# Fitting a minibinder to a WGR domain

A phenylalanine sits beside a leucine on a loop of our target, a WGR domain-containing protein from a Rickettsiales endosymbiont of Trichoplax sp. H2. A helical minibinder of 70 residues cups this hydrophobic pair and reaches across the neighboring strands. All structures and binding outcomes here come from computation, not measurement.

Target: MNIKNQLPAIESIKWKRYKFESENRYYVIILQQNLFHEWSIIKYYGGKFNKLGNMKIEICDSYEDAQNKIEKLQNKRKSRKYILKNTKKGKLGINFEKTNLFTGNMV

Starting binder: QLSYIERVLAILFRAVENDDYEGGYKRAAKIFEEMSDSELKELKKIFRSGNEYNAKEVKKLLNISDIELQ

The two are predicted to dock like this:
């Protein structure tokens, strides 16, 4: 089996993190490729005054599919009185392709 | 005690919690490389399941993972 050796390229410059907060809660949306290089959305949310929360992973059919789903998630958060506090973009592939984890595939 | 799949999930959760995408991804990739084909197929299924991961249980995994990685 060659699952590890046949993965598509990592496009880390397209990765994004959105951090939303309301009065008592937080909601983090992460657009990135998973370990299989599939486009995915990671949602991490919970109560603001403790570190306990929940995480949900959704696989997307493409980058465009993921972008459309992110837009809907952002609109829902805004309609529910969340405020976008922070956005962070992925770095160029230097951090994935040239780090000390070279024995792994393109992480 | 922790399966490779549990370790990967715990590492990814920590990476999200700590805003450490590079470190978490690198760490998970190391374990990913050690996984068998059957474990990889199961991990892919978990990623596609849409399941919600409870922070209480994931937090327990993170604590155990830290001890084992010393």
């Amino acid at each position: 089996m060659n699952i590890k050796n046949q993965l598509p390229a990592i496009e880390s410059i397209k990765w994004k993190r959105y951090k939303f907060e309301s009065e008592n809660r937080y909601y983090v949306i992460i657009l990135q490729q998973n370990l299989f290089h599939e486009w995915s959305i990671i949602k991490y949310y919970g109560g603001k005054f403790n570190k306990l929360g929940n995480m949900k992973i959704e696989i997307c059919d493409s980058y465009e599919d993921a972008q459309n789903k992110i837009e809907k998630l952002q609109n829902k958060r805004k309609s529910r009185k969340y405020i976008l506090k922070n956005t962070k973009k992925g770095k160029l592939g230097i951090n994935f392709e040239k780090t000390n984890l070279f024995t792994g595939n393109m992480v | 005690q922790l399966s490779y799949i549990e370790r990967v999930l715990a590492i990814l959760f920590r990476a999200v919690e700590n805003d450490d995408y590079e470190g978490g991804y690198k760490r998970a990739a190391k374990i990913f490389e050690e996984m068998s084909d059957s474990e990889l197929k199961e991990l892919k299924k978990i990623f596609r399941s849409g399941n919600e991961y409870n922070a209480k249980e994931v937090k327990k995994l993170l604590n155990i993972s830290d001890i084992e990685l010393q």

The loop pair is L35 and F36, and the target's strands offer both nonpolar side chains, such as M55, and charged ones, including R17 and E38. Every substitution is made in the binder, and each step is compared with the best design so far.

## The charged edges and the hydrophobic loop

Step 1 combines A28F, R48Q and N51D, and computed binding goes down. Binder R48 forms a salt bridge with target E38 and rests against target I59, while the neutral glutamine hardly reaches either. That loss is a plausible cause, since contacts at the other two positions change little. The starting design stays.

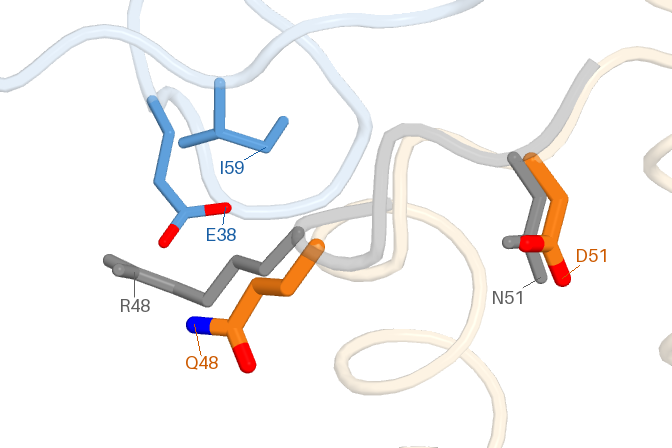
R48Q and N51D near target E38 and I59, with old side chains in gray, new ones in orange and target residues in blue. Each close-up shows one of several predicted models, with close polar atoms joined by dashes; the description keeps to bonds found in a majority of the models.

Step 2 makes D19G alone, and the design is predicted to bind more tightly. This binder loop gives up a salt bridge to target K88, but binder V16 gains contact with target I42, and binder E52 a hydrogen bond to target N54. Glycine's flexible backbone may let the binder settle more comfortably. G19 is carried forward.

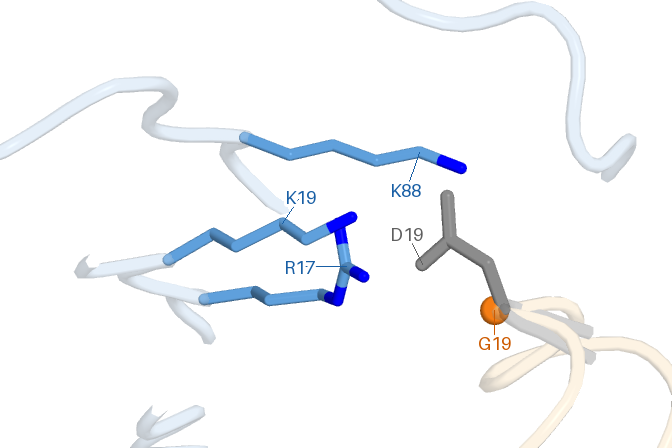
D19G beside target R17, K19 and K88.

In step 3, F32P, F47Y and V58A are predicted to destabilize the complex severely. Binder F32 and F47 both touch the target's L35 and F36, and V58 touches its M55. The variant cannot be placed reliably, so its contacts are unknown, though proline could both disrupt helix 2 and remove aromatic packing. None of the three is kept.

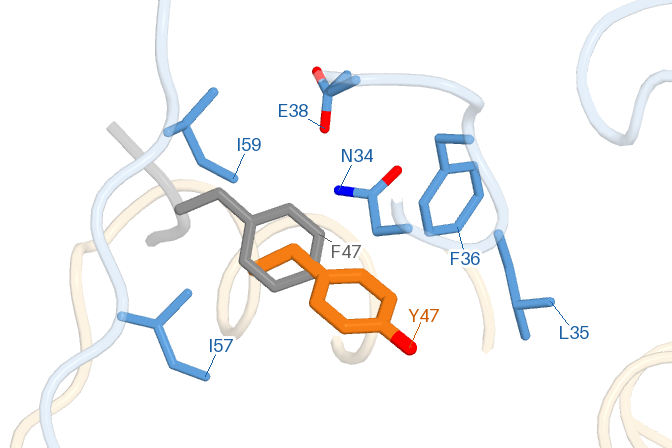
F47Y among target N34, L35, F36 and E38.

Step 4, A29K, leaves computed binding about the same. Alanine and lysine alike only graze target L35 from helix 2, suggesting a peripheral position. The design keeps alanine at this step.

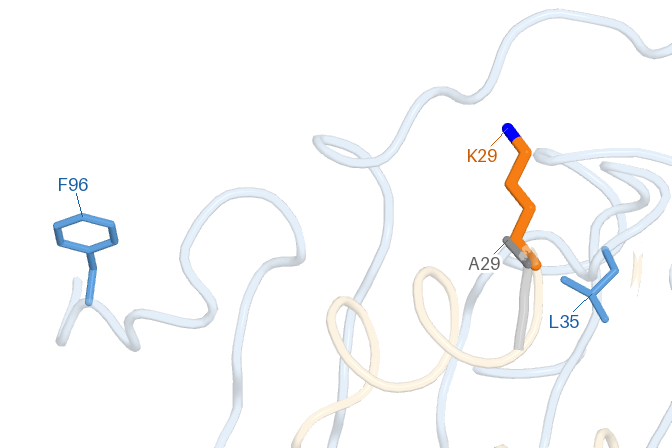
A29K near target L35 and F96.

With K44Y, R48K and E52A in step 5, computed binding drops sharply. Binder Y44 keeps the contact with target F36 and hydrogen-bonds to target E38, but K48 fails to reproduce arginine's salt bridge there despite its charge. Alanine at 52 also loses hydrogen bonds to target Y45 and N54. These polar losses may add up, and the set is discarded.

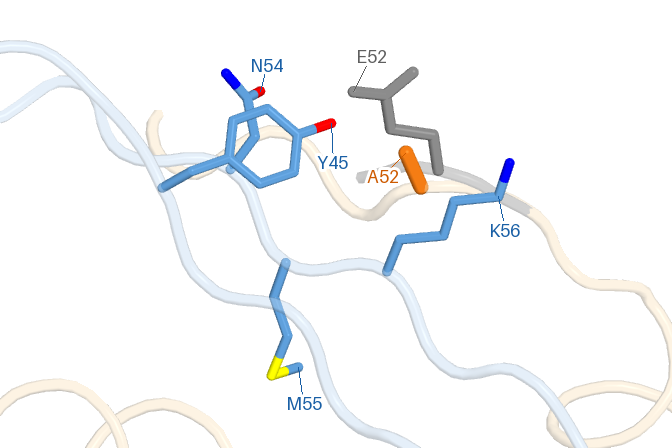
E52A beside target Y45, N54 and K56.

## Helix 2 and its neighbors

Step 6 brings Y21E, Y25F and K44R, which together are predicted to stabilize the complex. On helix 2, E21 adds a salt bridge to target R17 and contact with target Q32. On helix 3, R44 bridges to target E38 while still lying against F36. Binder F25 retains tyrosine's packing without its hydrogen bond to the target's N34 backbone. Better charge pairing is a likely explanation, and all three are kept.

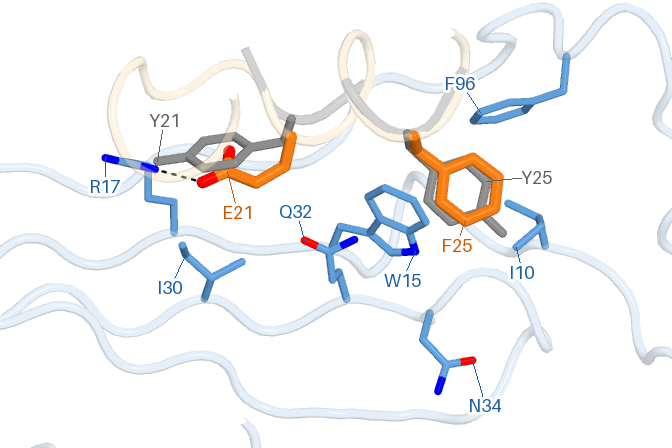
Y25F and Y21E with target W15, R17, Q32 and N34.

Step 7 tries F25M, K30V and N54L, giving a design predicted to bind more weakly. Methionine still reaches target W15, N34 and L35, but misses I10 and F96, which the ring touches. Binder positions 30 and 54 make little contact before or after, so the missing aromatic surface is the main suspect. The step 6 design stands.

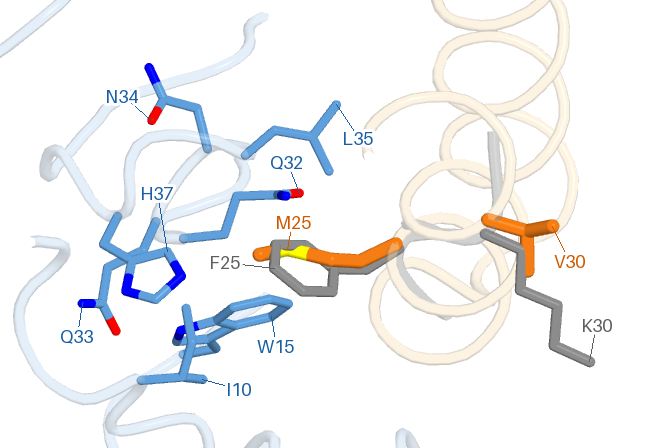
F25M and K30V with target I10, W15, N34 and L35.

F13E, E22P and F32L, in step 8, send computed binding far down. No dependable arrangement emerges, but the old contacts suggest several hazards. Glutamate puts charge where binder F13 meets target M55 and I57, proline replaces a residue that hydrogen-bonds to the target's K91 backbone, and leucine offers the hydrophobic loop less surface. All are dropped.

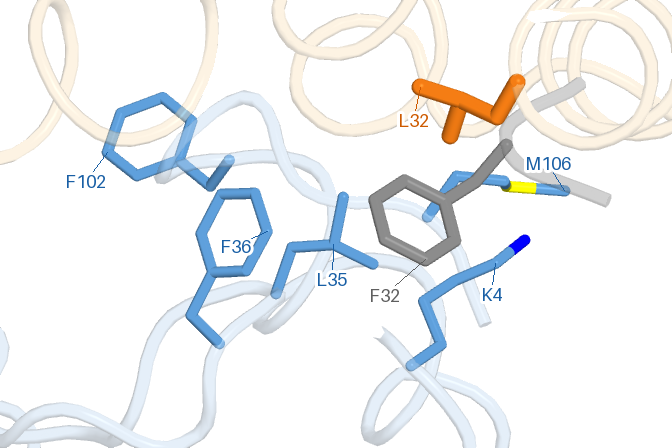
F32L near target K4, L35 and F36.

Step 9 introduces E21S, A29D and R44E, and the variant is predicted to bind much more weakly. Its placement is also uncertain. Serine cannot maintain the salt bridge to target R17, and glutamate at 44 would face the like charge of target E38, so poorer charge matching is a reasonable inference. Nothing is carried forward.

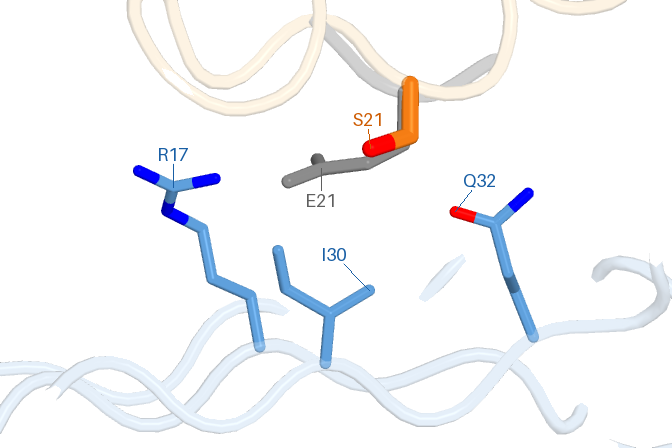
E21S, with the variant overlaid on the earlier design's pose, beside target R17, I30 and Q32.

## From the L52 patch to the loop and R17

For E17V, A29K and V58I in step 10, computed binding goes up. Valine on helix 1 keeps contact with target Y44 and adds L52, while isoleucine on helix 4 extends from target M55 to L52 and N54. Since A29K alone changed little earlier, the gain probably comes from fuller nonpolar coverage of this patch. All three join the best design so far.

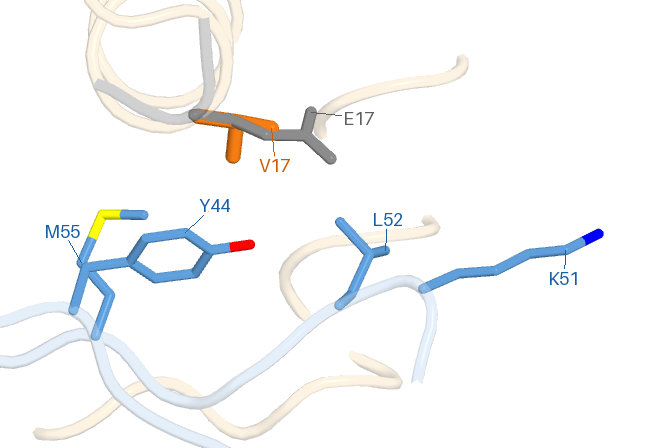
E17V beside target Y44, L52 and M55.

Step 11 combines A28Q, F32Y and R44H with no appreciable change in predicted binding. Binder Q28 still touches target L35, and Y32 stays on the hydrophobic loop while losing target K4. Histidine trades the salt bridge with target E38 for a hydrogen bond. Preserved loop packing may explain the tolerance, but the set is not adopted.

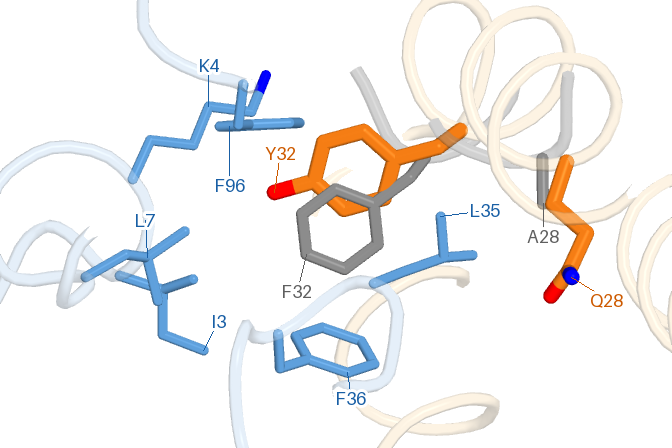
F32Y and A28Q around target K4, L35 and F36.

In step 12, F13H, E21R and F32Y are predicted to destabilize the complex greatly. Arginine at 21 loses the salt bridge with target R17, histidine loses contact with target I57, and the binder shifts position. Because F32Y was tolerated in step 11, suspicion falls on the other two, especially the charge reversal. The step 10 design remains.

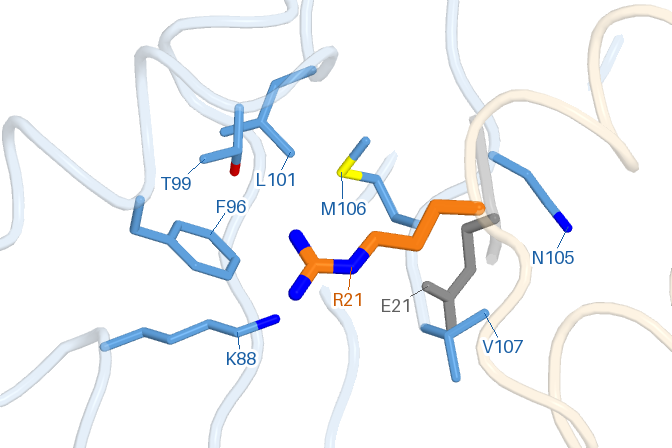
E21R, with the old binder overlaid on the new pose, near target K88, F96 and M106.

## Along the M55 strand

Computed binding holds roughly steady with K26R, E52S and Y53W in step 13. Serine loses the hydrogen bond to target Y45, while tryptophan gains packing against target I57 and binder N51 pairs with that residue's backbone. Position 26 stays largely out of contact. Gains and losses may cancel, and the substitutions are left behind.

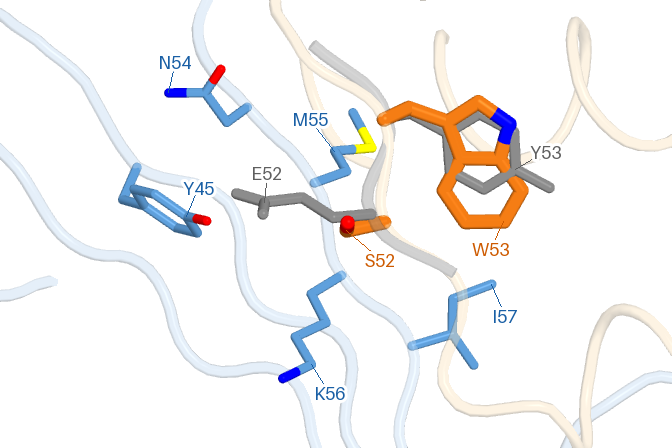
E52S and Y53W along target Y45, M55, K56 and I57.

Step 14 makes M35Y, Y53M and I58L, and predicted binding weakens. Binder position 35 remains marginal, and 53 keeps its backbone hydrogen bond to target M55. Leucine at 58 loses target N54, hinting that side-chain branching matters, but new contacts appear elsewhere and the cause is unclear. The variant is set aside.

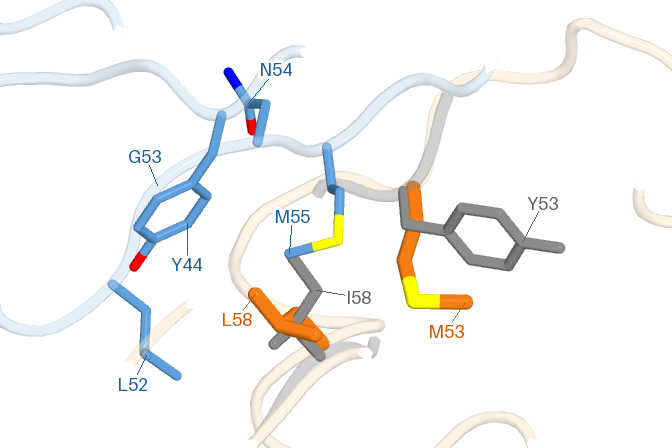
I58L and Y53M near target L52, N54 and M55.

## Around W15 and R17

Step 15, F25Y, makes little difference to computed binding. The ring still lies against target I10, W15 and L35, losing N34 but gaining a hydrogen bond to H37. Either aromatic residue appears to suit the site, and phenylalanine stays.

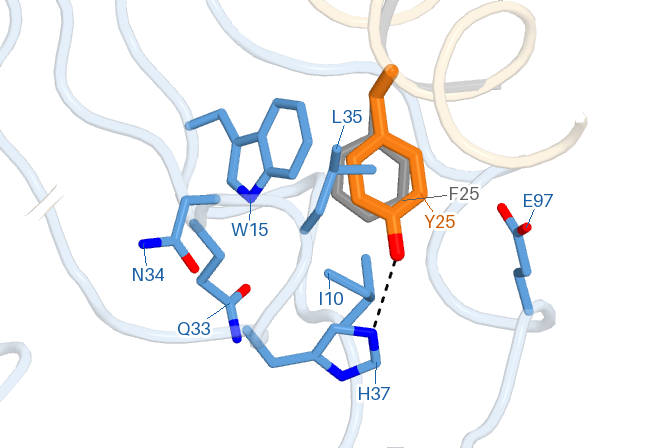
F25Y among target I10, W15, L35 and H37.

With E22M, F47R and K59W in step 16, the design is predicted to bind more weakly. Methionine loses the hydrogen bond to the target's K91 backbone, and tryptophan simply keeps contact with target L52. Binder R47 leaves target N34 and L35 and bridges to E38, while binder R44 loses its own bridge there. This may sacrifice aromatic packing for no net electrostatic gain. None is retained.

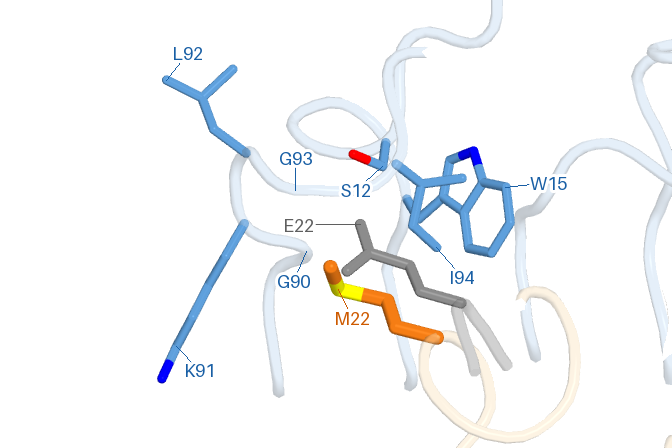
E22M beside target W15, G90, K91 and I94.

Step 17 makes E21D, and predicted binding is essentially unchanged. The shorter aspartate loses target Q32 but preserves the salt bridge to R17, suggesting that charge matters more than length here. Glutamate is kept.

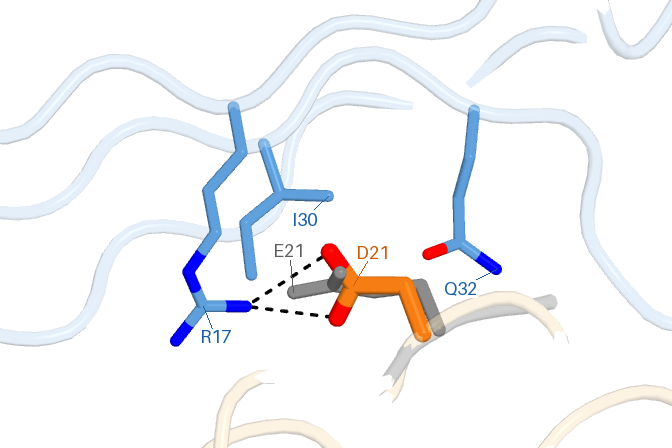
E21D with target R17, I30 and Q32.

## The whole interface

The best design overall comes from step 10 and is predicted to bind far more tightly than the start. It carries E17V, D19G, Y21E, Y25F, A29K, K44R and V58I.

Final binder: QLSYIERVLAILFRAVVNGDEEGGFKRAKKIFEEMSDSELKELRKIFRSGNEYNAKEIKKLLNISDIELQ

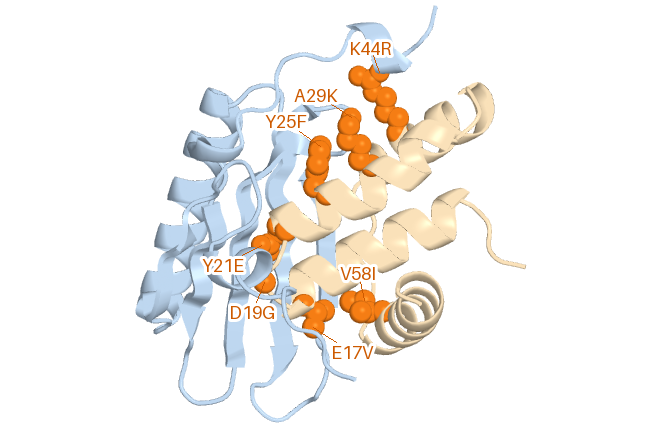
The final complex, with the target in pale blue, the binder in pale orange and side chains that differ from the start as orange spheres.

The predictions favor a hydrophobic cup around target L35 and F36, built from binder F32, L40, L43 and F47, with phenylalanine or tyrosine at 25 reaching target W15. They also favor nonpolar side chains at binder 13, 16, 17 and 58 over the target's Y44, L52 and M55 patch, and glycine over aspartate in the binder loop at 19.

Around that packing, the favored designs match the target's charges, with an acidic residue at binder 21 facing R17 and arginines at 44 and 48 facing E38, although histidine at 44 is tolerated in one combination. The predictions argue against reversing those charges, putting proline in helix 2, or replacing the rings at 13 and 47 with charged side chains. These cautions come from substitutions made in groups, so each one's share remains an inference.